Client: Which surface of the target does this minibinder cover?

Consultant: It covers a patch of loops and strands on a CopC domain-containing protein from Kerstersia. A proline and a phenylalanine sit side by side there, among polar and charged residues.

Client: Here is the target sequence: MSKSRSRLAAAMLATSLLAGVHGLAQAHSHAIEQTPAPGSTVSNTPAAVAIVFDGRVELPFSTITVTGPDGQSLETGKLSYASDDRKSLTLPLPTTLAPGRYQVEWNVTSADSHKVSGQYDFTLQP

And the 64-residue starting binder: SVLSEAEKQEMTDFGTEYLTEKGNTQMLPLFIEFVQNPQKQENAKAFYEDMRERHAAELAAAQQ

Here is the predicted structure of the unmutated complex.
Amino acid sequence: MSKSRSRLAAAMLATSLLAGVHGLAQAHSHAIEQTPAPGSTVSNTPAAVAIVFDGRVELPFSTITVTGPDGQSLETGKLSYASDDRKSLTLPLPTTLAPGRYQVEWNVTSADSHKVSGQYDFTLQP
Amino acid sequence: SVLSEAEKQEMTDFGTEYLTEKGNTQMLPLFIEFVQNPQKQENAKAFYEDMRERHAAELAAAQQ
């Protein structure tokens, strides 16, 4: 019953995705993993924020910023590649953070020169 | 400063040719600004080395 409508919707989405994948040969990198995970609650201070993309990103034209529960940006370590395929960025965090909600904002330039951005949060509750 | 005038010229020439060939018009003026700014020249050098490595890999792939 619902499977035939799901197959039609999936086929139309897959057709759009195949057309989008054809266009994605000309388009942006997408974030496929964020650590800490979006919307998560962690009990220990994470050592870093890390983001994995599905394509190469240009570190010199990329930023990750973290805003703490007090509305101030954190003093972080240096943004760097986390892997030698240039698809992952890592941002070291201070070793002691106050409990509360943290907002991560990221802006990257993909290898095909498109700017991609996103935001998410996590909560530290020791 | 961490870059000599010869290094800045080499980086600018290569970066201009490579980024133009790739149609990467948004990064070209930013890269040139980084080359000219003493506070950003380490990032410019890192990006230059990245472009050189990519160019070499692209040439190797084209020969298979």

How should I read your answers?

Consultant: All the structures and binding outcomes are computational estimates, and none has been measured. Each variant is compared with the parent sequence, meaning the best design so far.

Client: Binder F34, in helix 2, just grazes target P60. Should I expect F34→S to boost binding?

Consultant: No, expect a decline. The prediction cannot place this variant reliably on the target. Serine is small and polar, so it may remove hydrophobic bulk that supports the binding face.

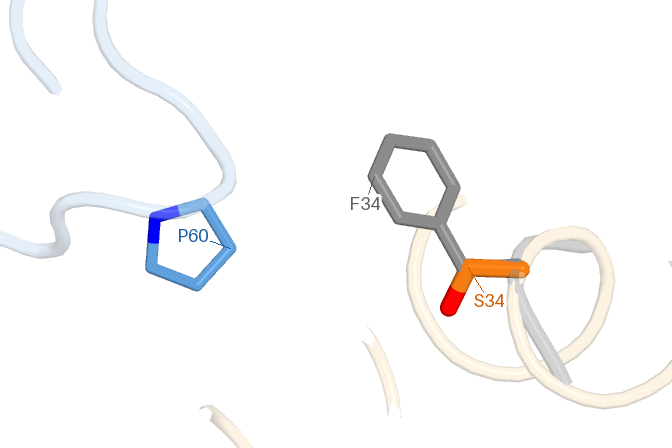
F34→S overlaid on the parent's pose near target P60, with the old side chain gray, the new one orange and the target blue. The close-ups each come from a single predicted structure, whose polar contacts are dashed; the text goes by what most predictions agree on, which may be fewer bonds.

Client: Binder L30, also in helix 2, rests against target F61. What happens to affinity with L30→A?

Consultant: Predicted affinity falls, and no dependable binding mode emerges. Alanine is probably too short to cover the aromatic ring as leucine does.

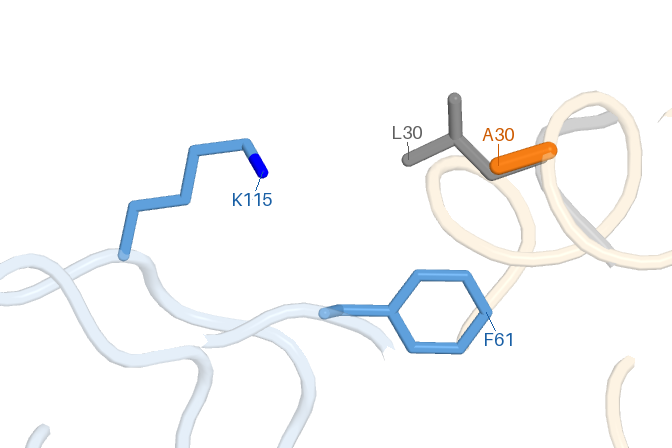
L30→A overlaid on the parent's pose, with target F61 and K115.

Client: In binder helix 2, M27 contacts target E58, F61, T109 and S113, while F31 brushes F61. In helix 3, F47 lies against target E58, P60 and F61, and E53 forms a salt bridge with target R86. Does the variant with M27→Q, F31→L, F47→Q and E53→Y bind less well than the parent sequence?

Consultant: Yes, less well by prediction, and its placement is uncertain. Putting polar glutamines at two hydrophobic contacts is a plausible cause, but the four effects cannot be separated.

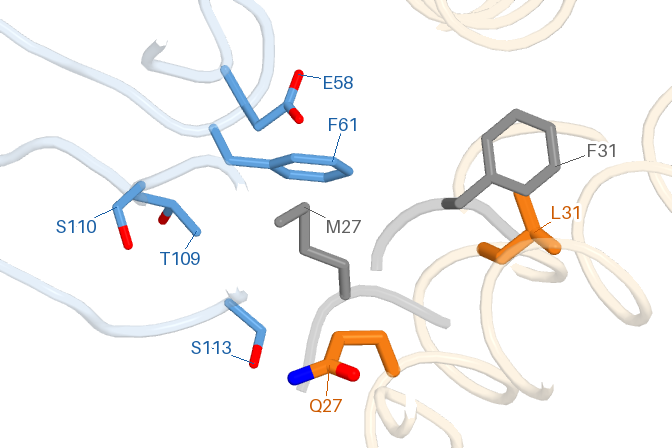
M27→Q and F31→L overlaid on the parent's pose, with target E58, F61, T109 and S113.

Client: Take binder M27 alone, nestled among those same four target residues. Is the M27→Y variant worse at binding than the parent sequence?

Consultant: Yes, it is predicted to be worse, with no trustworthy docking arrangement. Flexible methionine may fit a space that a rigid tyrosine ring cannot.

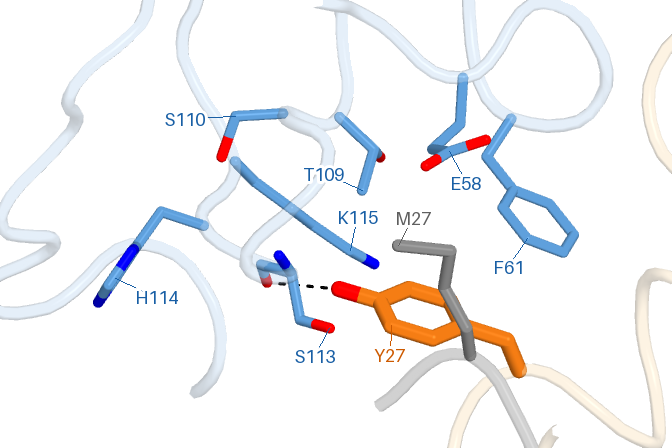
M27→Y with nearby target residues, including E58, F61, T109 and S113.

Client: Binder L30 meets target F61, and I32 in the same helix has no stable target contact. In helix 3, N43 meets target P60, and F47 spans E58, P60 and F61. Is combining L30→D, I32→L, N43→D and F47→Y an upgrade?

Consultant: No, a predicted downgrade, without a well-defined complex. Burying charged aspartates against proline and phenylalanine is probably costly, though the other mutations may contribute.

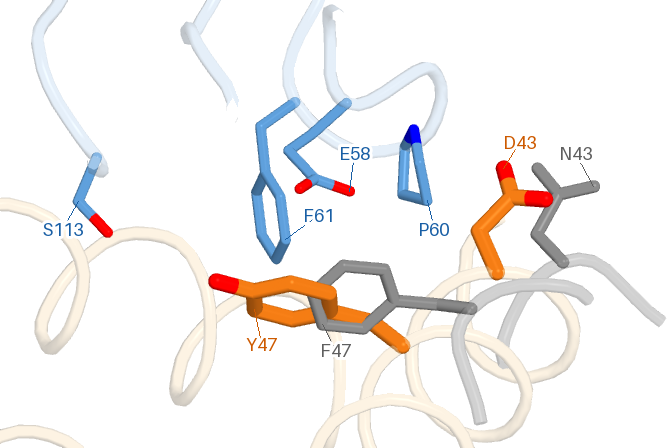
F47→Y and N43→D with target E58, P60, F61 and S113.

Client: Binder R54, in helix 3, forms a salt bridge with target E58 and sits near the similarly charged target R86. I'm deciding whether to order R54→K. Does it bind better or worse?

Consultant: Worse; predicted binding drops, and the binder has no clear position. Lysine keeps the charge, so arginine's reach and broad hydrogen-bonding group seem to matter.

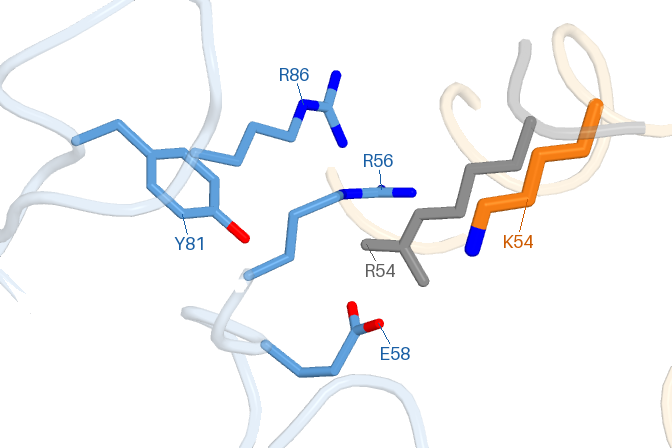
R54→K with target R56, E58, Y81 and R86.

Client: Binder E17, in helix 1, makes no lasting contact with the target. Should I expect E17→R to boost binding?

Consultant: Yes, a boost is likely, and E17→R joins the parent sequence. R17 makes no lasting contact either, but binder A46 now rests against target P60. The charge reversal may act indirectly, perhaps by shifting how the helices settle.

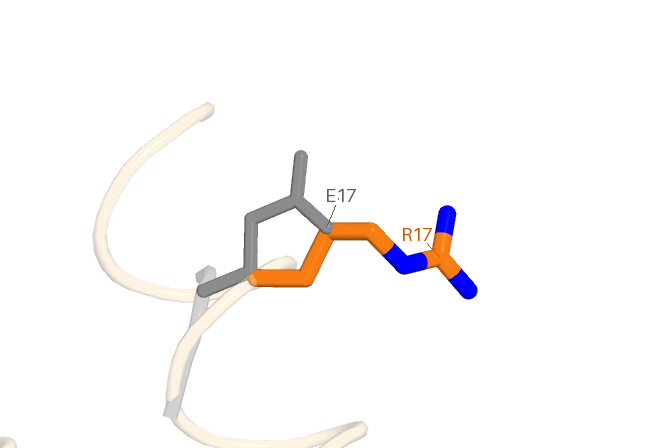
E17→R, with no target residue close enough to draw.

Client: In this new parent, binder F34 leans on target F61. What happens to affinity when F34→M is introduced?

Consultant: Computed affinity falls, and the bound arrangement is uncertain. Methionine is still hydrophobic but more flexible, so it may hold the contact less well in this particular sequence.

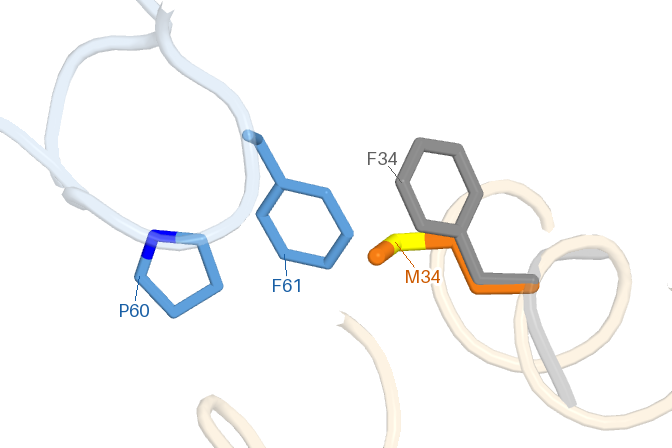
F34→M overlaid on the parent's pose, with target P60 and F61.

Client: Binder E49, in helix 3, has no consistent partner on the target. Does the E49→L variant bind less well than the parent sequence?

Consultant: No, it is expected to bind about as well. Leucine finds no partner either, which may explain the tolerance. The parent keeps E49.

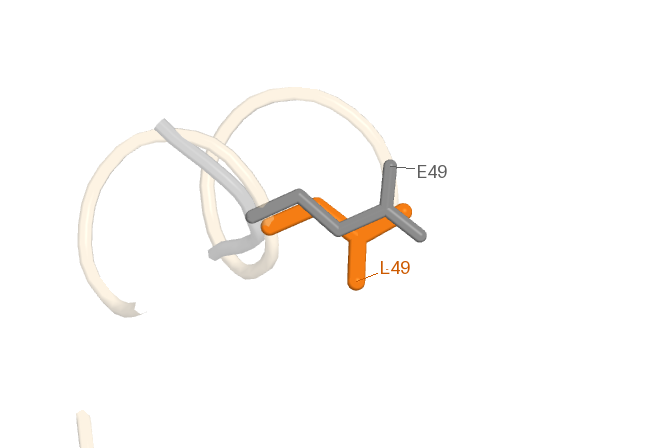
E49→L, with no target residue within drawing range.

Client: Binder loop residue N24 hydrogen-bonds to the backbone of target A111, and binder F47 covers target E58, P60 and F61. Binder R17 and helix 3's A44 have no regular target contacts. Is a variant with R17→E, N24→D, A44→L and F47→Y worse at binding?

Consultant: Yes, far worse in the prediction, with no reliable placement. It reverses the helpful mutation at 17 and may disturb both the loop's hydrogen bond and the aromatic packing. No single mutation can be blamed.

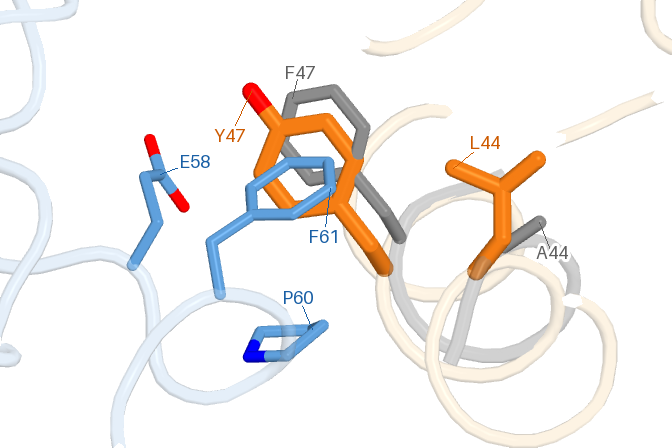
F47→Y and A44→L overlaid on the parent's pose, with target E58, P60 and F61.

Client: Consider just binder N24, with its hydrogen bond to target A111. Is N24→A an upgrade?

Consultant: No, a large predicted downgrade, and no convincing complex forms. Alanine's side chain cannot hydrogen-bond, which suggests that the asparagine anchors this loop to the target.

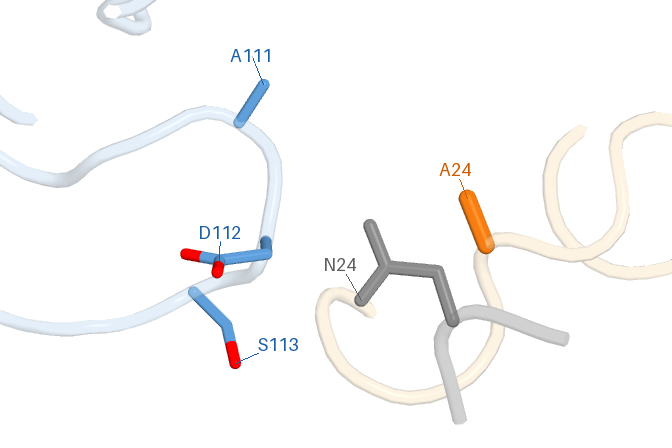
N24→A with target A111, D112 and S113.

Client: Binder L30 and F34 both contact target F61. In helix 3, D50 sits near the like charge of target E58, while R54 pairs with E58 and lies against target R86. If I order L30→F, F34→D, D50→G and R54→M together, is binding better or worse?

Consultant: Worse; predicted binding drops sharply, leaving the pose unresolved. Possible causes include a charge beside target F61, loss of the salt bridge and a helix loosened by glycine.

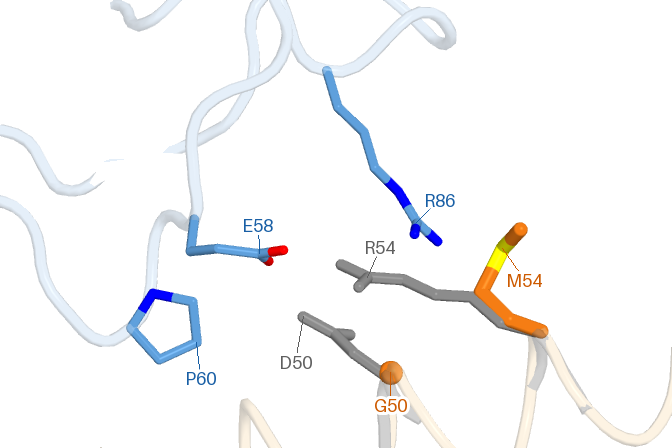
R54→M and D50→G overlaid on the parent's pose, with target E58, P60 and R86.

Client: In binder helix 2, Q26 skims target S113 and F34 contacts target F61. G15, in helix 1, and E49 lack stable target contacts. Should I expect G15→A, Q26→G, F34→M and E49→L together to boost binding?

Consultant: Yes, a large boost is predicted, and all four enter the parent sequence. G26 still skims S113, M34 contacts F61, and A15 and L49 gain no partners, so the contacts don't explain it. Alone, F34→M is unfavorable and E49→L about neutral, which points to G15→A, Q26→G or a combined effect. Alanine might stabilize helix 1, but no variant isolates that.

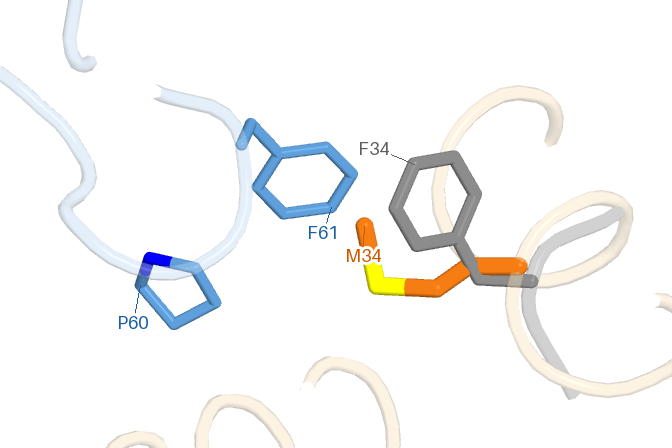
F34→M with target P60 and F61.

Client: Binder R54 still bridges to target E58 and lies against target R86. What happens to affinity when R54→K enters this parent?

Consultant: Modelled affinity falls steeply. K54 loses the bridge and the packing, yet stays near R86's positive charge. Binder D50 gains a salt bridge with R86, while binder A46 loses contact with target P60. Lysine falls short in both backgrounds, suggesting that charge alone is insufficient.

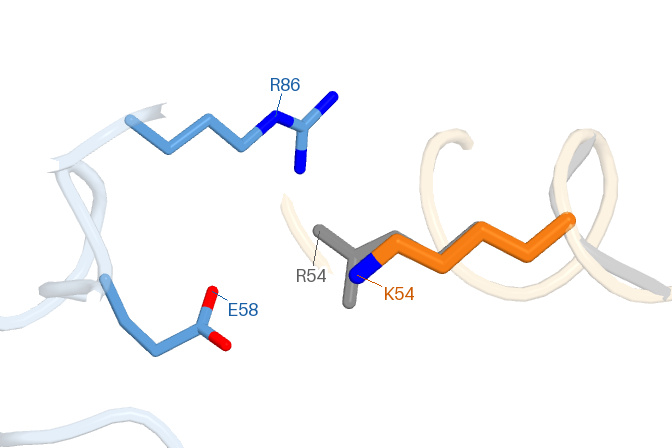
R54→K with target E58 and R86, the parent binder overlaid on the variant's pose.

Client: Binder M11 and F14 in helix 1, T25 in helix 2 and E53 have no persistent target contacts in this parent. Does the variant with M11→Q, F14→E, T25→L and E53→A bind less well?

Consultant: Yes, much less well by prediction. The replacements make no persistent contacts either, so the interface offers no explanation. Polar residues at 11 and 14 might weaken the binder's own core, though the other mutations could also matter.

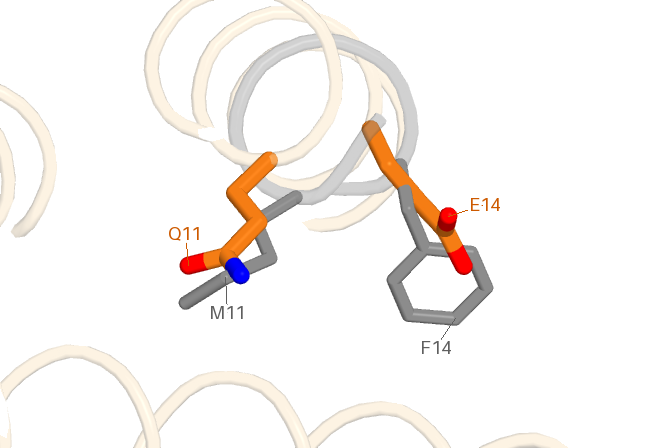
M11→Q and F14→E, with no target residue near enough to show.

Client: Binder N24 bonds to target A111, and binder F47 covers target E58, P60 and F61. Binder D50 is near E58, and R54 engages both E58 and target R86. Is the variant with N24→D, F47→D, D50→E and R54→A worse at binding?

Consultant: Yes, it is computed to be far worse, with no credible bound position. It removes an aromatic contact and a salt bridge while adding negative charge near target E58, any of which could contribute.

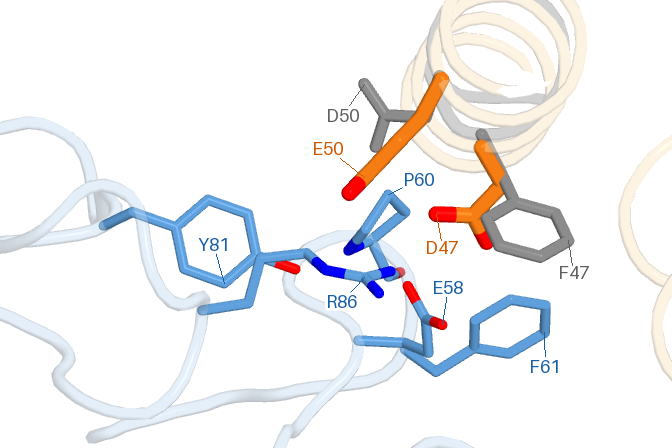
F47→D and D50→E overlaid on the parent's pose, with target E58, P60, F61 and R86.

Client: Binder Q41, in helix 3, doesn't consistently touch the target. Is Q41→D an upgrade?

Consultant: Yes, a predicted upgrade, and it is kept. D41 has no consistent target contact either, so the cause is unclear. Aspartate often stabilizes the beginning of a helix and might do so here.

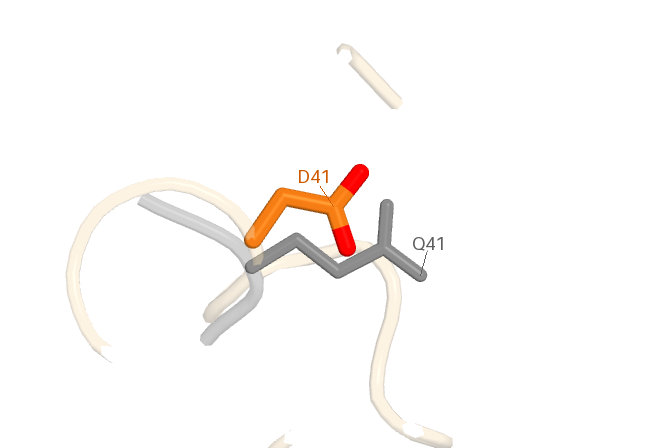
Q41→D, with no target residue close enough to appear.

Client: Which design is best overall?

Consultant: The one carrying G15→A, E17→R, Q26→G, F34→M, Q41→D and E49→L. It is predicted to bind far better than the starting design, and its interface is modelled with confidence.

Its sequence is: SVLSEAEKQEMTDFATRYLTEKGNTGMLPLFIEMVQNPQKDENAKAFYLDMRERHAAELAAAQQ

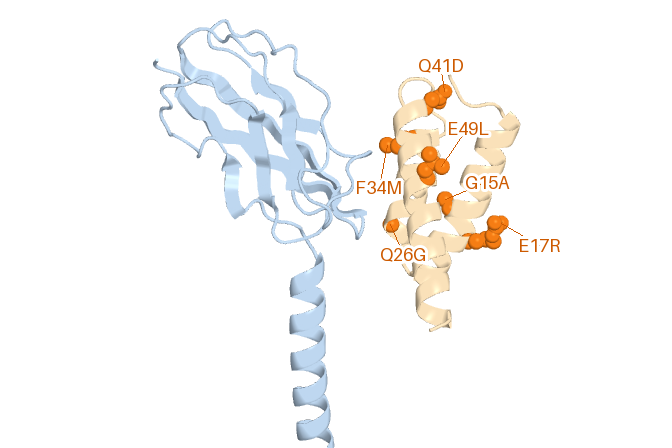
The whole final complex, with the target pale blue, the binder pale orange and side chains that differ from the start as orange spheres.

Client: So what does this target want from a binder?

Consultant: The predictions favor a hydrophobic cluster around target F61, built from binder M27, L30, F31, M34 and F47. M27 also reaches target T109 and S113, and F47 extends over target E58 and P60. Methionine is preferred to tyrosine at 27, and leucine to alanine at 30. Position 34 suits a large nonpolar residue, with methionine favored only alongside other mutations. The case for phenylalanine at 31 and 47 is less direct, because they change only in combinations.

Around that cluster, the predictions favor specific polar contacts: asparagine at binder 24 for the backbone of target A111, and arginine at 54 for target E58. Binder N43 also lies against target P60 and hydrogen-bonds to its backbone, though it is never changed alone.

They argue against small or charged residues in the cluster, alanine at 24, lysine at 54 and, more tentatively, polar replacements for helix 1's hydrophobic residues. Positions outside the interface deserve attention too, since R17 and D41 each improve predicted binding without a stable target contact.